# Substitutions in a nanobody against a four helix bundle protein

The target is a four helix bundle protein from Candidatus Wildermuthbacteria.

Target sequence: MNLNRWKTFTKSQQLLMIGSEIMRANVWQRKDDEKFLGALERGMHLIKLCQLDEKWQNAKAMLAGLQEEFQKFSTKSRVDDTSVLYRAL

Starting nanobody, numbered sequentially along the chain: QVQLVESGGGLVRTGGSLRLSCAASGSSLRSYRIKWYRQAPGLQREWIATIYLVGAVQYASSVEGRFTGSRENEETVYLYLNNLEPEDTAVYYCEVTSLATLKSYWGQGTQVTVSS

Predicted structure:
Amino acid sequence: MNLNRWKTFTKSQQLLMIGSEIMRANVWQRKDDEKFLGALERGMHLIKLCQLDEKWQNAKAMLAGLQEEFQKFSTKSRVDDTSVLYRAL
Amino acid sequence: QVQLVESGGGLVRTGGSLRLSCAASGSSLRSYRIKWYRQAPGLQREWIATIYLVGAVQYASSVEGRFTGSRENEETVYLYLNNLEPEDTAVYYCEVTSLATLKSYWGQGTQVTVSS
């Protein structure tokens, strides 16, 4: 997903796509580490695209916080169920 | 286009350490997955580490605990090689894969030679 195409989606569509990657990560959490990390990585890429999209200019702190939580789950410094990330959307 | 340069290889004694780098010029690696490979003479290329966007690093069992992958800025990725053994002698390559385009780019490789 490149930045120019990402900008054509609404904020609601962008949230749904990030949420889909969180749900995939939840399916694989503690079951398949490569698939788990792959889903978090795709979600992180979308979060980083939001940080470059002006539709999110008033949500920079929220996006940075979400990025930080993805990092914590990926490095196992946070091991609780990743479904909490989905509810935080 | 991403232009990659690996560096930091050299000759080191058993038990020594090196720091390899994979540097992009004119581009950010912000949205790239990084993999490190090595190839010893007469052998197939071996995967050794994956550095994910999210900060996690996975290692091959042959190097886990001795090697550390790190992203230290948006243009350079490092591989720290510690407690080196003669079996680690190889050309080391980085591969970067764009999450935006799914295209991959390779560096030229850097030689690591570990003497007994």

All structures and binding outcomes described here are computed, not measured.

## The CDR loops along the target helices

The first variant, R30N, V54I and K103R, gives a predicted loss in affinity. In CDR1, N30 keeps a backbone hydrogen bond to target K48 but gives up arginine's packing there and its bond to Q51, while binder S31 loses its bond to target H45. In CDR2, I54 retains valine's contacts and adds target E41. Position 103 makes no lasting contact with either side chain.

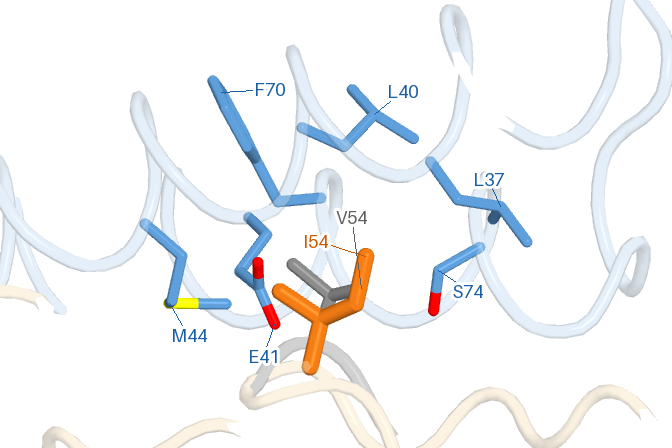
V54I beside target L40, M44 and S74, with the old side chain gray, the new one orange and target residues blue. Each close-up shows one of several predicted models, with close polar atoms joined by dashes; the discussion ignores those that don't recur across predictions.

With R30Q, Y52N and A100V, predicted affinity falls steeply. No reliable complex is modelled, so the cause is uncertain. Asparagine may be too small to replace the binder's Y52 ring against target L37 and E41, and valine may crowd CDR3 where it bonds to the backbone of target M1.

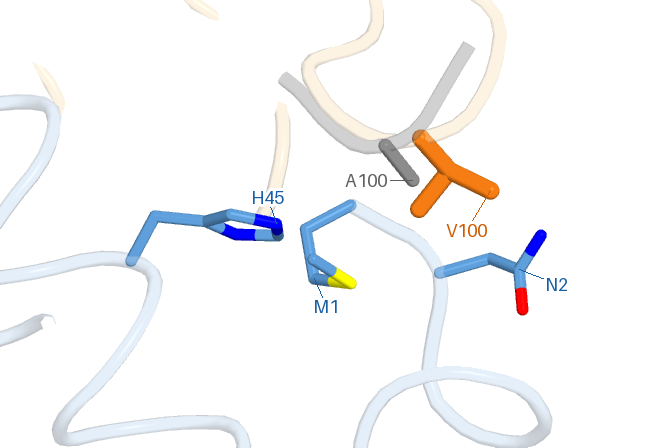
A100V near target M1 and N2, with the variant laid onto the parent's pose.

R30D, L53A and A56G bring a large predicted gain, and this variant becomes the parent. D30 only grazes target K48, but replaces a positive charge near that lysine with a negative one, and binder S31 shifts its hydrogen bond from target H45 to K48. A53 gives up H45 while keeping its backbone bond to target E41. G56 trades side-chain packing against target L37 and S74 for a backbone bond to S74. The smaller residues may let CDR2 settle closer, although no substitution can be credited alone.

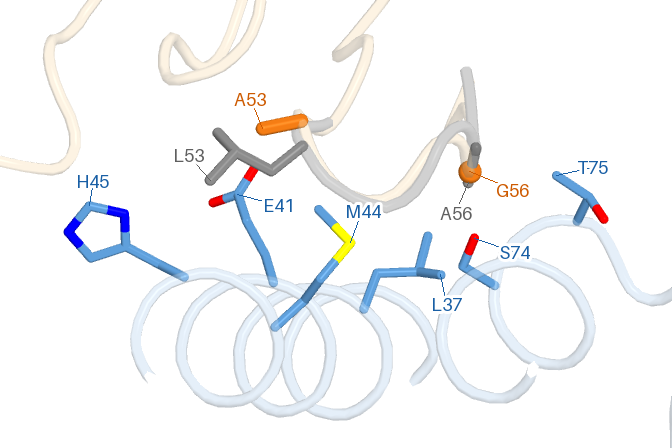
L53A and A56G among target L37, E41, H45 and S74.

Predicted affinity decreases sharply for S31M, R33I and Y52K, which yield no dependable model. Methionine cannot reproduce serine's bond to target K48, isoleucine removes the binder's R33 salt bridge to target E41, and lysine replaces an aromatic ring beside target L37. Any of these could contribute.

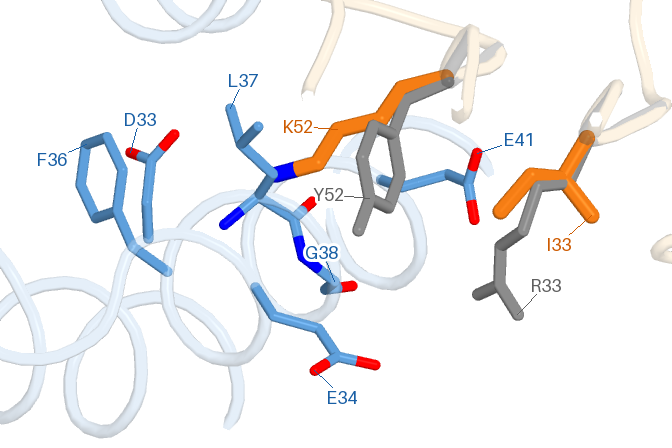
Y52K and R33I near target L37 and E41, with the variant laid onto the parent's pose.

For S31D, I34V and L102D, predicted affinity rises, and all three are carried into the new parent. D31 turns the hydrogen bond with target K48 into a salt bridge, and binder R33 no longer lies close to the like-charged target R42. Binder positions 34 and 102 make no persistent contact before or after, so the new charge pair is the likeliest explanation.

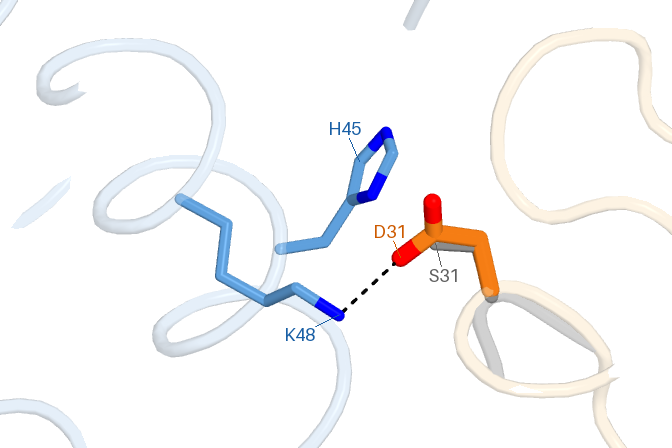
S31D beside target H45 and K48.

## CDR2 and its flanking contacts

D30G, Y52M and G56A produce a large predicted loss. G30 gains a backbone bond to target K48, and M52 still lies against target L37 and E41. However, restoring alanine at 56 exchanges the backbone bond to target S74 for side-chain contact, and binder Q58 leaves target E34. Even a methyl group may hold the loop away from the surface.

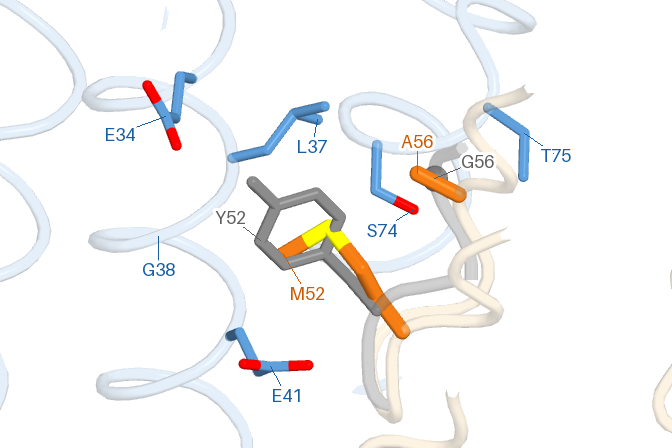
Y52M and G56A with target L37, E41 and S74.

Combining D31N, V54F and Q58K makes predicted affinity fall far below the parent's. Neutral N31 forfeits the salt bridge to target K48. F54 leaves valine's site among target L40, F70 and S74 and reaches toward H45 and K48, with its backbone now bonded to Q71, which suggests that the ring is too bulky. K58 touches target E34 as glutamine did.

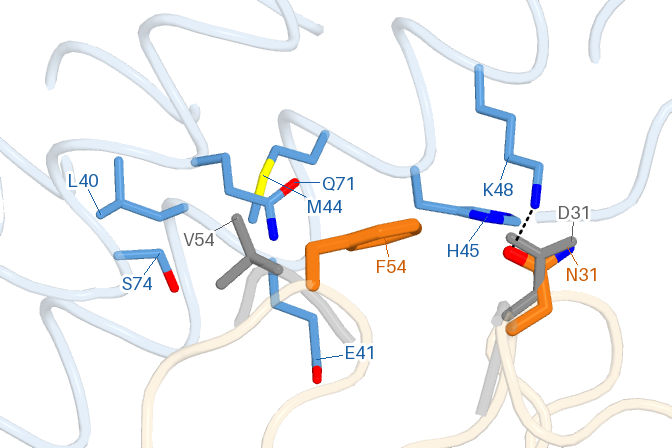
V54F and D31N with target L40, M44, K48 and Q71.

A large predicted loss follows Q58R, L99K and A100Y, and the binder cannot be placed with confidence. In the parent, L99 rests against target E41 and H45, while the backbone at 99 and 100 bonds to the target's N-terminus. A charge and a large ring may disturb this arrangement; the effect of arginine near target E34 is unknown.

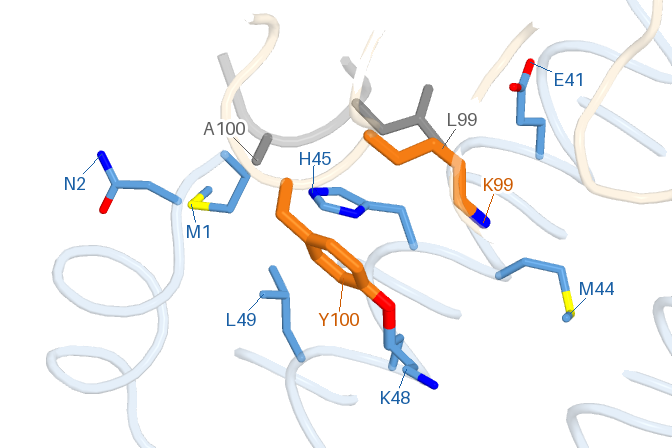
L99K and A100Y near target M1, N2, E41 and H45.

Under Y52I, A53Y and A100Q, predicted affinity decreases greatly, again without a trustworthy structure. Isoleucine lacks tyrosine's flat face for target L37. The other substitutions enlarge alanines whose backbones bond to target E41 and the N-terminus, so crowding is plausible.

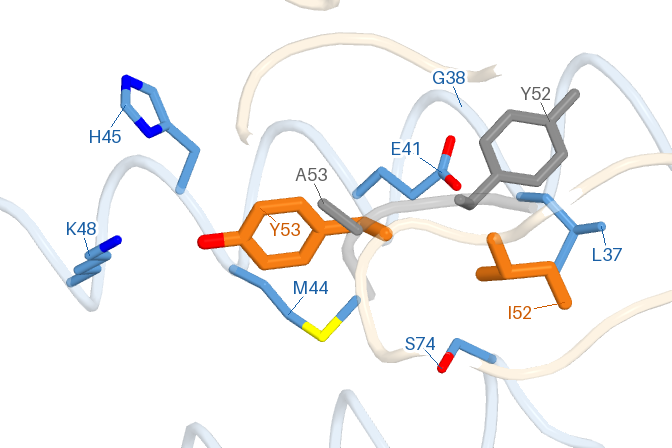
Y52I and A53Y near target L37, E41 and M44.

## Around target E41, H45 and K48

The variant with A53S, V57A and L99I shows a predicted loss. S53 adds a hydrogen bond to target E41, and A57 gives up only a marginal contact with target L37. I99 keeps leucine's packing but loses the backbone bond to target M1, perhaps because branching near the backbone shifts CDR3. Binder D31 also trades its K48 salt bridge for a bond to target H45, which a new backbone bond from binder D30 to K48 apparently does not offset.

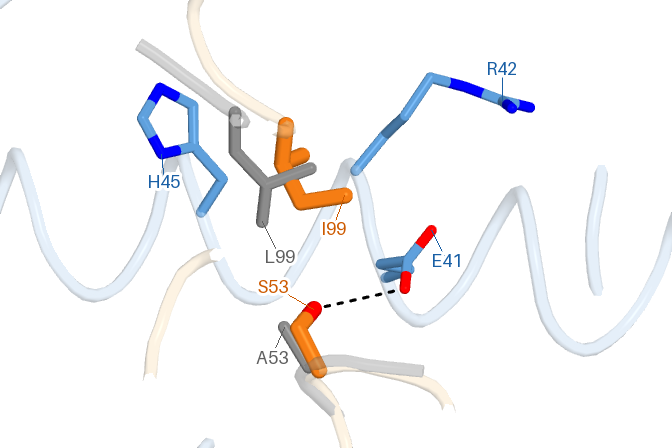
L99I and A53S beside target E41, R42 and H45.

Predicted affinity falls markedly with A53V, G55V and G56Q. V53 preserves alanine's contacts, V55 presses against target T75, which glycine only brushed, and Q56 reaches target L37 at the expense of the backbone bond to S74. Binder V54 loses target L40, E41 and F70, suggesting that the added bulk lifts the tip of CDR2.

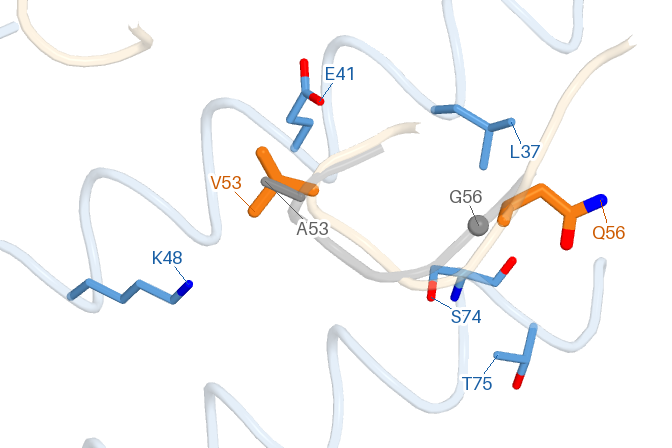
G56Q and A53V with target L37, E41 and S74.

Reverting CDR1 through D30R and D31S, together with A53S, results in a predicted loss. R30 brings a positive charge near target K48, and S31 cannot form the salt bridge. Since S53 makes the same contacts as alanine here, electrostatics is the more probable cause.

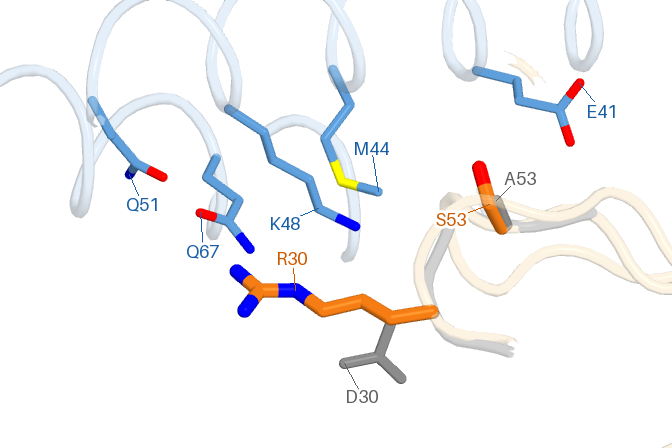
A53S and D30R near target E41 and K48.

For Y52F, G56M and L99F, the predicted loss is large, and no convincing binding mode emerges. Methionine adds bulk where glycine approaches target S74, and F99 may not fit leucine's place against target E41 and H45. The result therefore says little about whether the binder's Y52 hydroxyl matters.

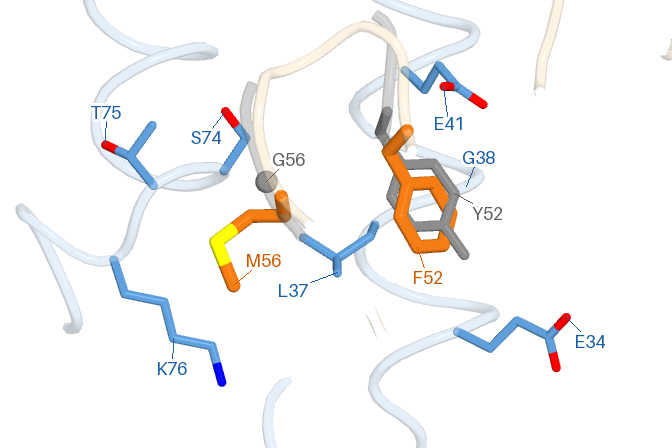
Y52F and G56M near target L37, E41 and S74.

## The hydrophobic patch and the target's N-terminus

With D31Y, V54L and L99I, predicted affinity decreases steeply and the geometry is unresolved. Tyrosine removes the charge that pairs with target K48, leucine may overfill the site by target L40, M44 and F70, and I99 has already coincided with a lost bond to target M1.

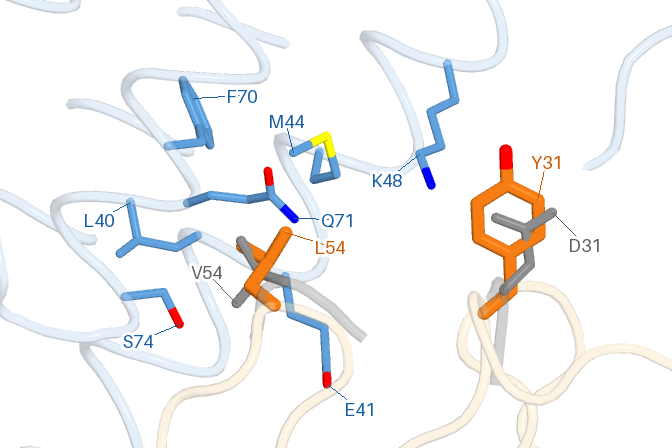
V54L and D31Y near target M44, K48 and F70.

R33K, V54I and L99Q also lead to a large predicted loss. K33 maintains the salt bridge to target E41, I54 adds target Q71, and Q99 keeps leucine's contacts while adding a backbone bond to target H45. Elsewhere, binder G56 loses its bond to target S74 and binder A100 its packing against target N2, but the contacts do not explain so large a decrease.

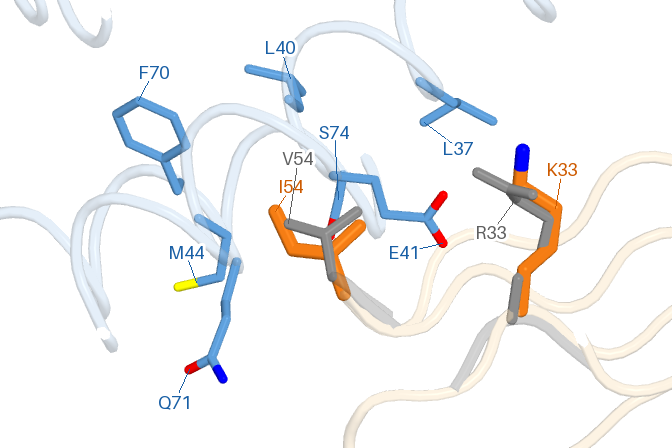
V54I and R33K with target E41, M44, Q71 and S74.

D31Q, V54A and V57L leave predicted affinity essentially unchanged, and the parent is retained. Q31 bonds to target H45, while binder D30 takes over the salt bridge to target K48. A54 keeps only target E41 and M44, binder G56 loses its S74 bond, and L57, like valine, hardly reaches target L37. The replacement bridge and a new contact between binder Q58 and target L37 may compensate.

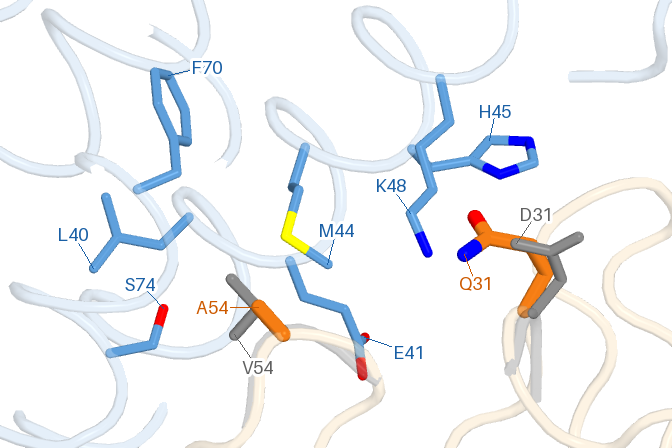
V54A and D31Q with target E41, M44, H45 and K48.

Predicted affinity falls substantially for Y52W, L99K and A100V. W52 extends tyrosine's contacts to target E34 and G38, and K99 forms a salt bridge with target E41 while leaving H45. Yet positions 99 and 100 lose their backbone bonds to the target's N-terminus, binder V54 loses target F70, and binder G56 loses its bond to S74. The new side-chain contacts seem to come at the cost of both loops' fit.

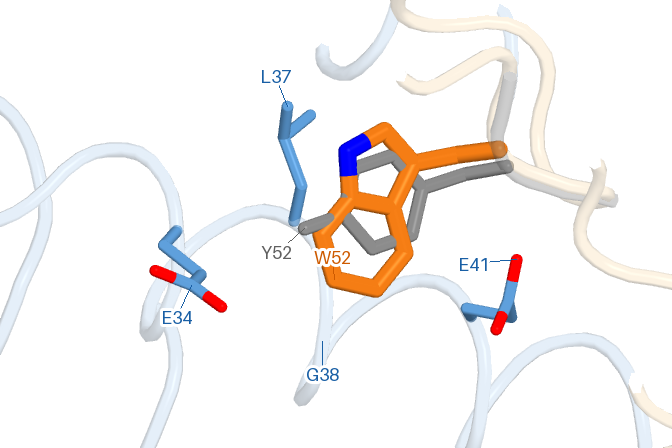
Y52W beside target E34, L37, G38 and E41.

## What the target asks of a binder

The best design carries R30D, S31D, I34V, L53A, A56G and L102D, with a confidently modelled interface and a large predicted gain over the starting nanobody.

Final sequence: QVQLVESGGGLVRTGGSLRLSCAASGSSLDDYRVKWYRQAPGLQREWIATIYAVGGVQYASSVEGRFTGSRENEETVYLYLNNLEPEDTAVYYCEVTSLATDKSYWGQGTQVTVSS

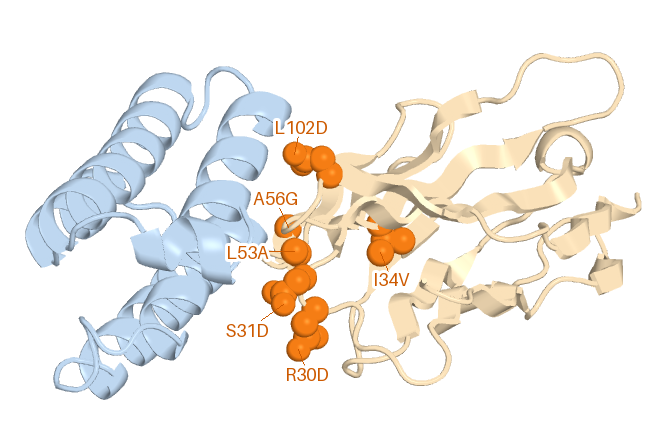
The final complex, with the target pale blue, the binder pale orange and side chains that differ from the start as orange spheres.

Because substitutions were made in groups, preferences at individual positions are inferences. The predictions favor negative charge at binder positions 30 and 31, where either aspartate can pair with target K48. They also favor keeping binder R33 paired with target E41 and binder Y52 against target L37 and E41; every variant that replaces this tyrosine has a large predicted loss.

The rest of CDR2 appears best kept compact, with alanine at 53 and glycine at 55 and 56, allowing backbone bonds to target E41 and S74. Binder position 54 suits a small hydrophobic side chain against target L40, M44 and F70: valine fits and alanine is tolerated in one combination. In CDR3, L99 and A100 support backbone bonding to the target's N-terminus.

The models argue against positive charge near target K48, anything larger than valine at binder position 54, added bulk at 56 or 100, and side-chain contacts gained at the expense of backbone hydrogen bonds.